Scientist: The surface this antibody Fv covers, on a bacterial DUF3310 domain-containing protein, has helices rich in lysine and arginine, a small hydrophobic patch and flanking loops.

The target is: MNDKNETTNPEYYRKWNIEPAVYIMENGLEFWRGNIIKYASRAGYKLYEGNDYFESEIKDLRKLIEYAEMRIEQIDFADNDGK

The starting design is: VH: QVQLQQSGAELVKPGASVKLSCKASGYTFTFFDMYWVKQRPGQGLEWIGEIDPQEGETNFNEKFKSKATLTVDKSSSTAYMQLSSLTSEDSAVYYCTRDSLVPYWGQGTLVTVSA VL: DIQMTQSPASLSVSVGETVTITCRASENIDPRLAWYQQKQGKSPQLLVYAASNLADGVPSRFSGSGSGTQYSLKINSLQSEDFGSYYCQHLFRLPYTFGGGTKLEIK

Modelled complex:
Amino acid sequence: MNDKNETTNPEYYRKWNIEPAVYIMENGLEFWRGNIIKYASRAGYKLYEGNDYFESEIKDLRKLIEYAEMRIEQIDFADNDGK
Amino acid sequence: QVQLQQSGAELVKPGASVKLSCKASGYTFTFFDMYWVKQRPGQGLEWIGEIDPQEGETNFNEKFKSKATLTVDKSSSTAYMQLSSLTSEDSAVYYCTRDSLVPYWGQGTLVTVSA
Amino acid sequence: DIQMTQSPASLSVSVGETVTITCRASENIDPRLAWYQQKQGKSPQLLVYAASNLADGVPSRFSGSGSGTQYSLKINSLQSEDFGSYYCQHLFRLPYTFGGGTKLEIK
């Protein structure tokens, strides 16, 4: 079971002591920062229809990357305007 | 405080469609998935499917994939479920539920399918 | 689909007694199991998440236990407000199925 079923990694079943969405809301985090934390926290725990756990983890990682890139673009645009 | 306010009871004929609503308040709508549950009298609870309101992506119980359509309106913080091609098997109370460690449930919407 | 076999289907017990409800999953779901209470005419409410964690505001007379495929909800020193229906649900993989329910009635 252990070495023959590597898709059942126990850390993917663990719950956080503080729910990420509550942390995001109670600290008033910006939309981009909140979404990065939302998708990072659930990556590997949420399944998407038609995907296994690894494919679903990649999908959520891709989503958080998009929000991080959006913020970088905002910084780059502001820097260009300031030159 | 978190509230999920569902639309009122529906009495509909077989073959019709109905669109149920679930208005969220007291939290940031797009930070939690919303899922829907069916309860027929004496038959327990069935998970229908869920939607991520930020991205609009859905997951369904295969049993309900051709029956239910899930959507959201971010501007009004409202989730919707449309049930199509109604039969007597669709007569039930339908709940919306915020997917969180402590889920919050709407009050339920009774759908009665009657000839 | 993962099937959740919940037992018993109903119980008739007196206030002050201790009750155990069990839920068996058709495969390992550890620890992605929740317990809900539903009172007549009301929506379900969470009691236990991740098999053993009490939701906020749930009295300490409730406890969840179990691992793998076998899970239990225990109610010590039953109170009159505890009567109603109880459901387990797994959250391991789609679809997230519920157990058949246990109706807890006053004797």
């Amino acid at each position: 079971m252990n070495d023959k079923n590597e898709t059942t990694n126990p850390e993917y079943y663990r719950k956080w002591n503080i729910e990420p969405a509550v942390y995001i809301m109670e600290n008033g985090l910006e939309f981009w920062r909140g979404n990065i934390i939302k998708y990072a926290s659930r990556a590997g725990y949420k399944l998407y229809e038609g995907n296994d756990y690894f494919e679903s983890e990649i999908k959520d990682l891709r989503k958080l990357i998009e929000y991080a890139e959006m913020r970088i673009e905002q910084i780059d645009f502001a820097d260009n305007d300031g030159k | 405080q978190v509230q999920l306010q569902q639309s009122g009871a529906e009495l509909v004929k077989p073959g019709a469609s109905v669109k149920l609503s679930c208005k969220a308040s007291g939290y940031t709508f797009t930070f939690f998935d919303m899922y829907w549950v069916k309860q027929r009298p004496g038959q327990g609870l069935e998970w229908i499917g869920e939607i991520d309101p930020q991205e609009g992506e859905t997951n369904f119980n295969e049993k309900f994939k051709s029956k239910a359509t899930l959507t959201v309106d971010k501007s009004s913080s409202t989730a919707y479920m449309q049930l199509s091609s109604l039969t007597s098997e669709d007569s039930a109370v339908y709940y919306c539920t915020r997917d969180s460690l402590v889920p919050y449930w709407g009050q339920g919407t009774l759908v009665t399918v009657s000839a | 689909d993962i099937q959740m076999t919940q037992s018993p289907a109903s119980l008739s017990v007196s206030v002050g007694e201790t009750v155990t409800i069990t839920c068996r999953a058709s495969e390992n779901i550890d620890p992605r199991l929740a317990w809900y209470q539903q009172k007549q005419g009301k929506s379900p409410q969470l009691l236990v998440y991740a098999a053993s964690n009490l939701a906020d505001g749930v009295p300490s007379r409730f406890s969840g236990s179990g691992s793998g495929t076998q899970y239990s909800l225990k109610i010590n020193s039953l109170q009159s407000e505890d009567f109603g229906s109880y459901y387990c649900q797994h959250l391991f993989r789609l679809p997230y199925t519920f157990g058949g329910g246990t109706k807890l009635e006053i004797k």

Colleague: Every structure and binding effect we discuss is computed, not measured. Numbering runs sequentially along each chain, without an antibody scheme. Each variant is compared with the reference, the best design so far.

Scientist: True or false: the light-chain R32→M variant would outperform the starting design.

Colleague: False, it is predicted to underperform. This CDR-L1 arginine only grazes target G44, Y45 and Y53, and the variant has no reliable pose, so the contacts leave the loss unexplained.

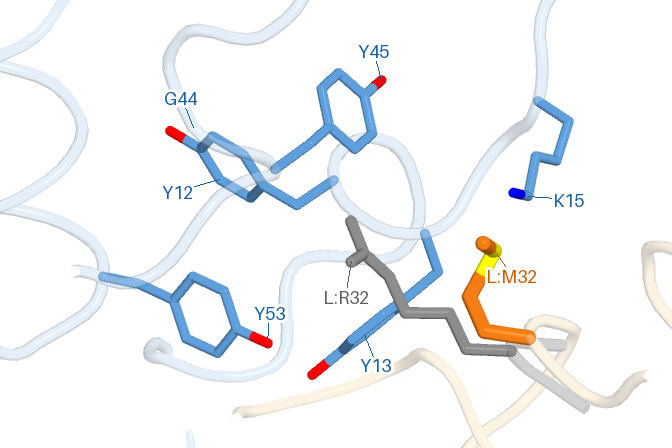
Light-chain R32→M is overlaid on the reference pose near target G44, Y45 and Y53, with the old side chain gray, the new one orange and target residues blue. Only one of the repeated predictions is pictured each time, with dashes for its possible hydrogen bonds; some don't hold up in repeat predictions, and the text doesn't count them.

Scientist: Suppose someone swaps in heavy-chain N59→G. Is that an upgrade?

Colleague: No, a predicted downgrade. This CDR-H2 asparagine hydrogen-bonds to the backbone of target L47 and E49 and rests against Y48 and E49. The variant's placement is uncertain, but removing the side chain probably loosens that loop's attachment.

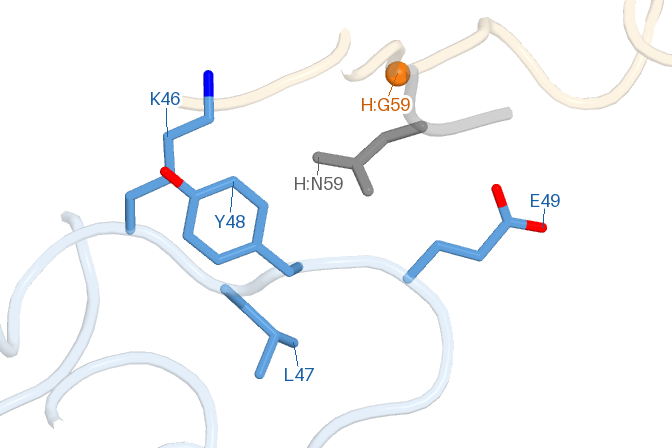
Heavy-chain N59→G is shown beside target K46, L47, Y48 and E49.

Scientist: What's the verdict on heavy-chain F31→Q and D52→Y with light-chain L94→Y?

Colleague: Unfavourable, with weaker predicted binding. Heavy-chain F31 covers target A21, I24 and M25, and light-chain L94 touches target E49. Heavy-chain D52 forms salt bridges with target K38, R42 and K63 and a hydrogen bond with Y39. Losing that acid could be costly, but no dependable pose emerges and no replacement is isolated.

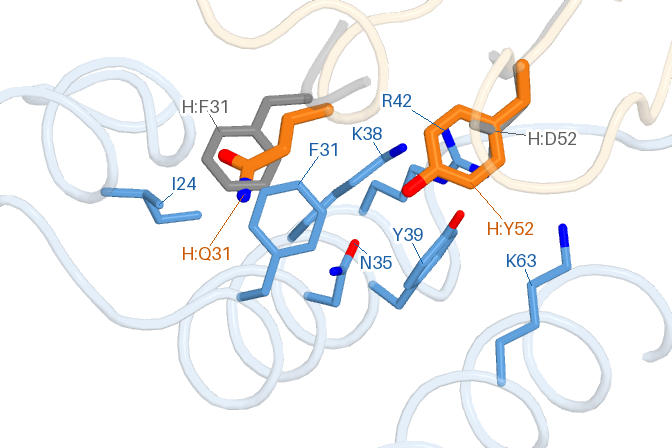
Heavy-chain F31→Q and D52→Y are overlaid on the reference pose near target I24, K38, Y39, R42 and K63.

Scientist: Is the variant with heavy-chain Y27→M, E57→I and D99→H a poorer binder than the reference?

Colleague: Yes, it is predicted to be poorer. Heavy-chain Y27 lies against target M25, heavy-chain E57 pairs with target K59 and K63, and heavy-chain D99 has no steady partner. Isoleucine cannot keep those salt bridges, though the pose is unresolved and any of the replacements could contribute.

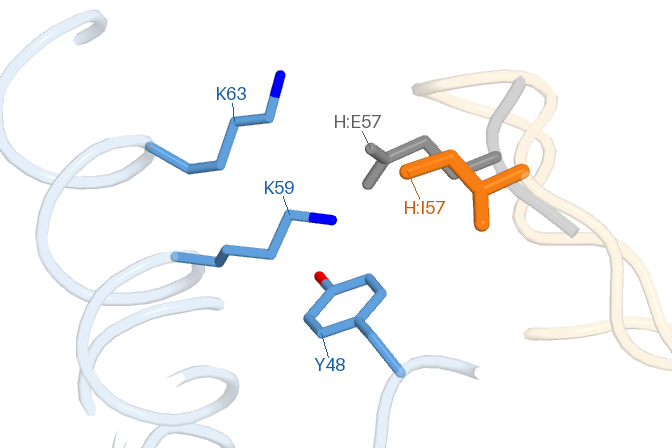
Heavy-chain E57→I is shown with target Y48, K59 and K63.

Scientist: True or false: light-chain F92→W would beat the reference.

Colleague: False, the two are predicted to tie, so the starting design stays. This CDR-L3 residue hydrogen-bonds to target Y53 through its own backbone. Tryptophan could plausibly do likewise, although there is no trustworthy pose to confirm it.

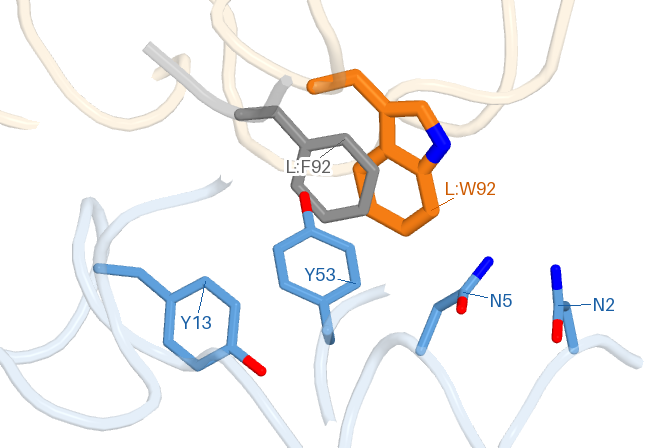
Light-chain F92→W is shown with target N2, N5, Y13 and Y53.

Scientist: Suppose heavy-chain L101→R goes in. Would that be an upgrade?

Colleague: Yes, a predicted upgrade, and it becomes the reference. In CDR-H3, leucine simply leans on target K15 and E19. Arginine hydrogen-bonds to the backbone of target Y13, W16 and N17, while its own backbone bonds to target R14 and E19. Its long side chain, tipped with hydrogen-bond donors, probably suits the loop's exposed carbonyls. Heavy-chain D99 also gains a hydrogen bond to target Y13.

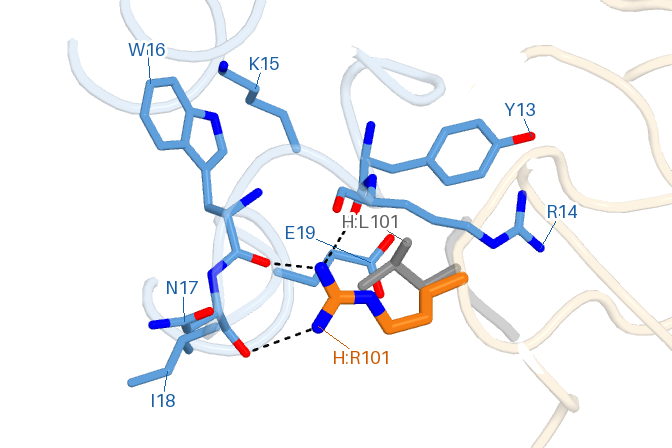
Heavy-chain L101→R is shown beside target residues Y13 through E19.

Scientist: What's the verdict on heavy-chain S100→T?

Colleague: Unfavourable: modelled binding weakens. The serine's backbone hydrogen-bonds to target R14, whereas threonine only brushes target E19. The bonds from heavy-chain D99 to target Y13 and heavy-chain R101 to target R14 also vanish, suggesting that the branched side chain disturbs CDR-H3.

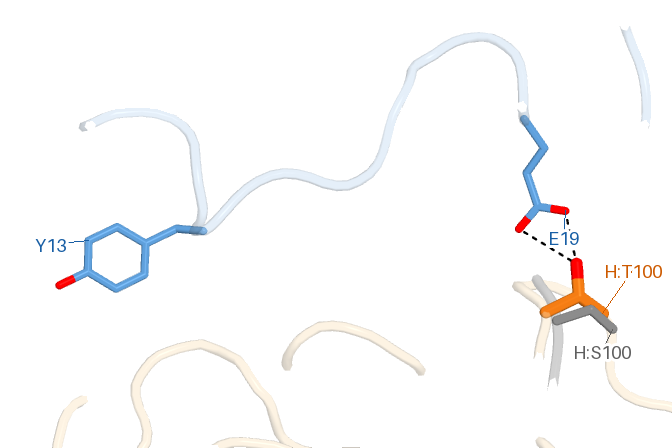
Heavy-chain S100→T is shown with target Y13 and E19.

Scientist: Is the heavy-chain E55→K variant a poorer binder?

Colleague: Yes, far poorer in the prediction. This CDR-H2 glutamate sits against target K63 and hydrogen-bonds to Y67. The lysine variant cannot be placed reliably, but repulsion from this basic surface is a reasonable inference.

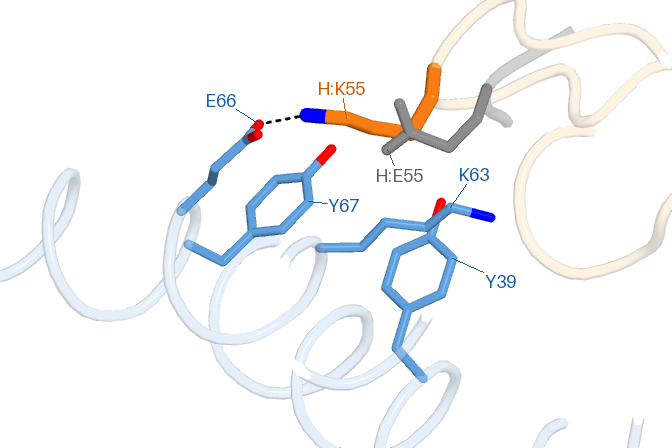
Heavy-chain E55→K is shown with target Y39, K63, E66 and Y67.

Scientist: True or false: heavy-chain Q54→W would outperform the reference.

Colleague: False, it is expected to fall far behind. Glutamine nestles among target F31, N35 and Y39 and hydrogen-bonds to Y67. Tryptophan may be too bulky for this partly polar site, though its position remains uncertain.

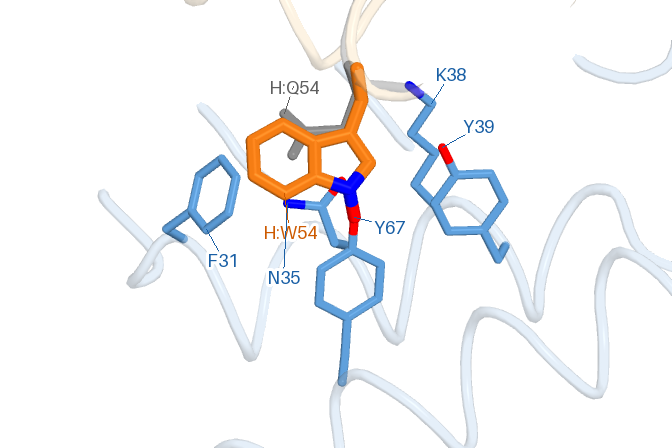
Heavy-chain Q54→W is shown among target F31, N35, Y39 and Y67.

Scientist: Suppose someone puts in light-chain L94→R. An upgrade?

Colleague: No, a large predicted downgrade. This CDR-L3 leucine rests on target E49. Arginine might seem a natural partner for that acid, but no convincing pose supports the pairing. The site may prefer compact, nonpolar packing.

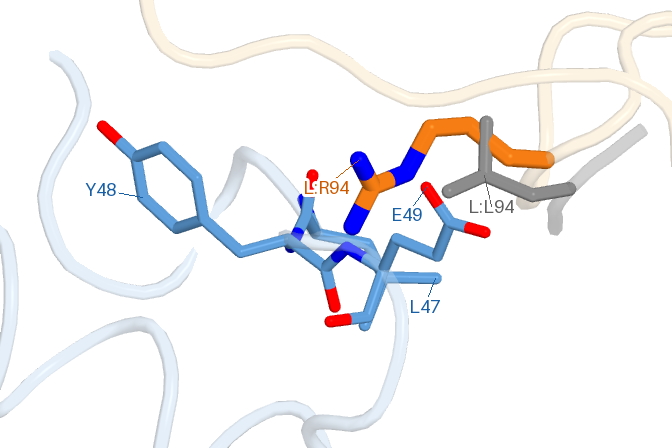
Light-chain L94→R is overlaid on the reference pose beside target L47, Y48 and E49.

Scientist: What's the verdict on heavy-chain F31→L?

Colleague: Favourable: predicted binding improves greatly, and this becomes the reference. The CDR-H1 phenylalanine at this stage contacts target I24 and M25, while leucine reaches A21 too. It may fit the hydrophobic patch better than a flat ring, although that modest difference hardly explains so large a gain.

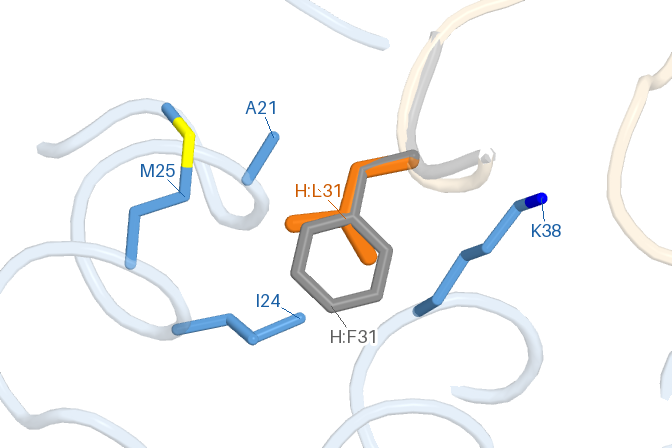
Heavy-chain F31→L is shown with target A21, I24 and M25.

Scientist: Is the variant with heavy-chain Q54→N, E55→V and D99→E a poorer binder?

Colleague: No, it is predicted to bind better, and all three carry forward. Heavy-chain N54 keeps glutamine's hydrogen bond to target Y67 and adds bonds to N35 and Y39. Heavy-chain V55 makes little contact, giving up a bond to target Y67 but removing an acid near target E66. Heavy-chain E99, longer than aspartate, trades a hydrogen bond to target Y13 for one to Y12 and a salt bridge with K46. Heavy-chain E50 also pairs with that lysine. The credit cannot be divided among the replacements.

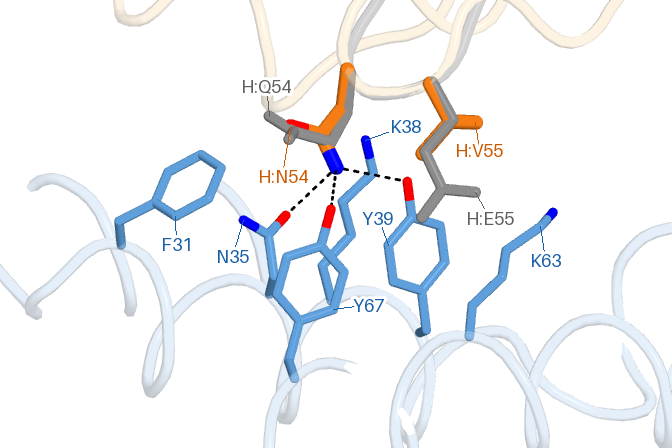
Heavy-chain Q54→N and E55→V are shown with target N35, Y39, K63 and Y67.

Scientist: True or false: heavy-chain N54→I with light-chain P31→S and L91→R would outperform the reference.

Colleague: False, predicted binding is far weaker. Isoleucine exchanges the asparagine's hydrogen bonds for packing against target F31, N35 and Y67. Serine loses the proline's contact with target T8, while arginine forms a salt bridge with target E11, which leucine merely touches. Heavy-chain E57 and N59 also lose contact with target Y48. Together, the losses seem to outweigh the new pairing.

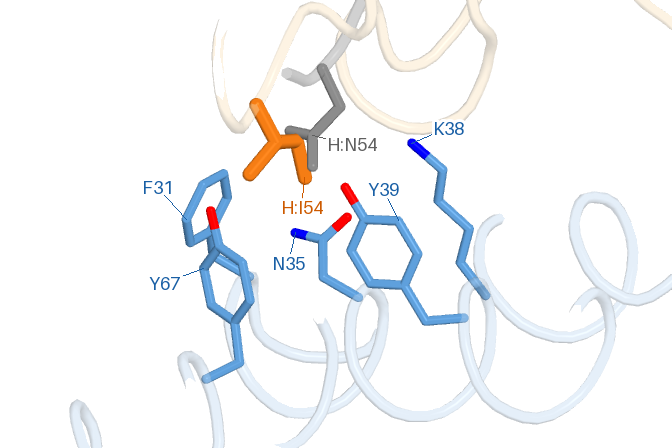
Heavy-chain N54→I is shown with target F31, N35, Y39 and Y67.

Scientist: Suppose someone swaps in heavy-chain R101→E. Is that an upgrade?

Colleague: No, a steep computed downgrade. Arginine's hydrogen bonds to the target loop disappear, and glutamate lies against target K15, close to the like charge of E19. The pose shifts as well. Lost bonds and repulsion probably both matter.

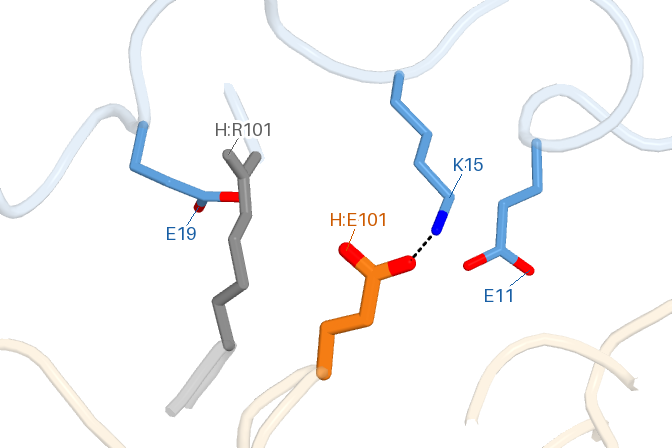
Heavy-chain R101→E is shown near target E11, K15 and E19, with the reference laid onto the new pose.

Scientist: What's the verdict on heavy-chain V55→Y and R101→Y with light-chain F92→Y?

Colleague: Unfavourable, with much weaker predicted binding. Heavy-chain Y55 packs more fully than valine against target Y39, K63, E66 and Y67. Light-chain Y92 trades target T7 for L47 and Y53. But heavy-chain Y101 only leans on target R14, and heavy-chain N59 loses its bonds to the target backbone. Losing the arginine's network is a plausible cause, though this variant doesn't isolate it.

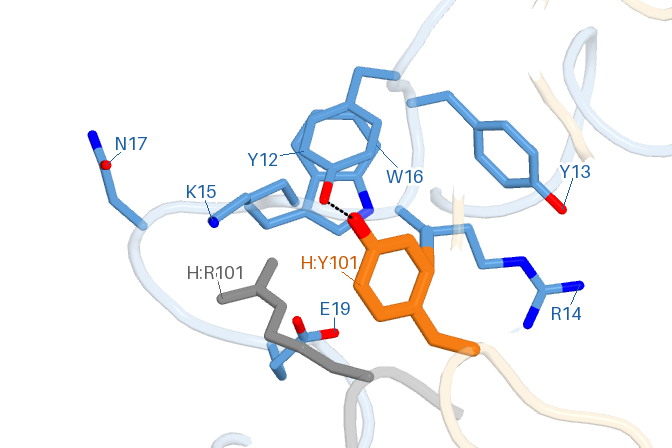
Heavy-chain R101→Y is shown with target Y13, R14, W16, N17 and E19.

Scientist: Which design comes out best overall?

Colleague: The one with heavy-chain F31→L, Q54→N, E55→V, D99→E and L101→R, and an unchanged light chain. It is predicted to bind far better than the start, with a confidently modelled interface.

Its sequence is: VH: QVQLQQSGAELVKPGASVKLSCKASGYTFTLFDMYWVKQRPGQGLEWIGEIDPNVGETNFNEKFKSKATLTVDKSSSTAYMQLSSLTSEDSAVYYCTRESRVPYWGQGTLVTVSA VL: DIQMTQSPASLSVSVGETVTITCRASENIDPRLAWYQQKQGKSPQLLVYAASNLADGVPSRFSGSGSGTQYSLKINSLQSEDFGSYYCQHLFRLPYTFGGGTKLEIK

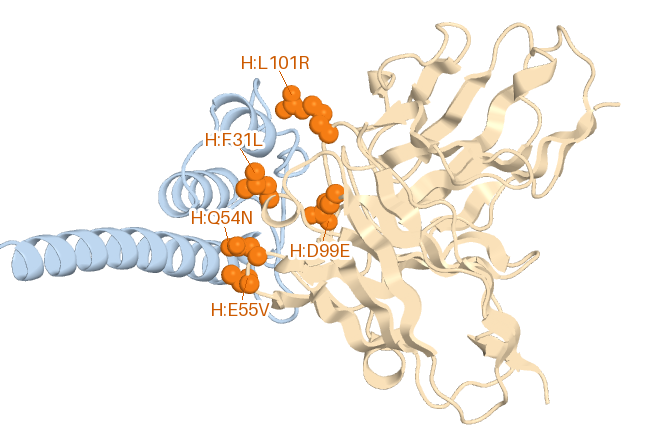
The final complex is shown with the target pale blue, the binder pale orange and the side chains that differ from the start as orange spheres.

Scientist: So what does this target want from a binder?

Colleague: The predictions favour acids at heavy-chain 33, 50, 52, 57 and 99, facing target K38, R42, K46, K59 and K63. They favour arginine at heavy-chain 101 and asparagine at heavy-chain 59 for bonding to loop backbones, and leucine at heavy-chain 31 for target I24 and M25. A small polar side chain appears to suit heavy-chain 54, although asparagine's support comes from combined replacements.

They disfavour lysine at heavy-chain 55, glutamate at heavy-chain 101, arginine at light-chain 94, methionine at light-chain 32, and added bulk at heavy-chain 54 or 100. New contacts elsewhere do not appear to repay the loss of these hydrogen-bond networks.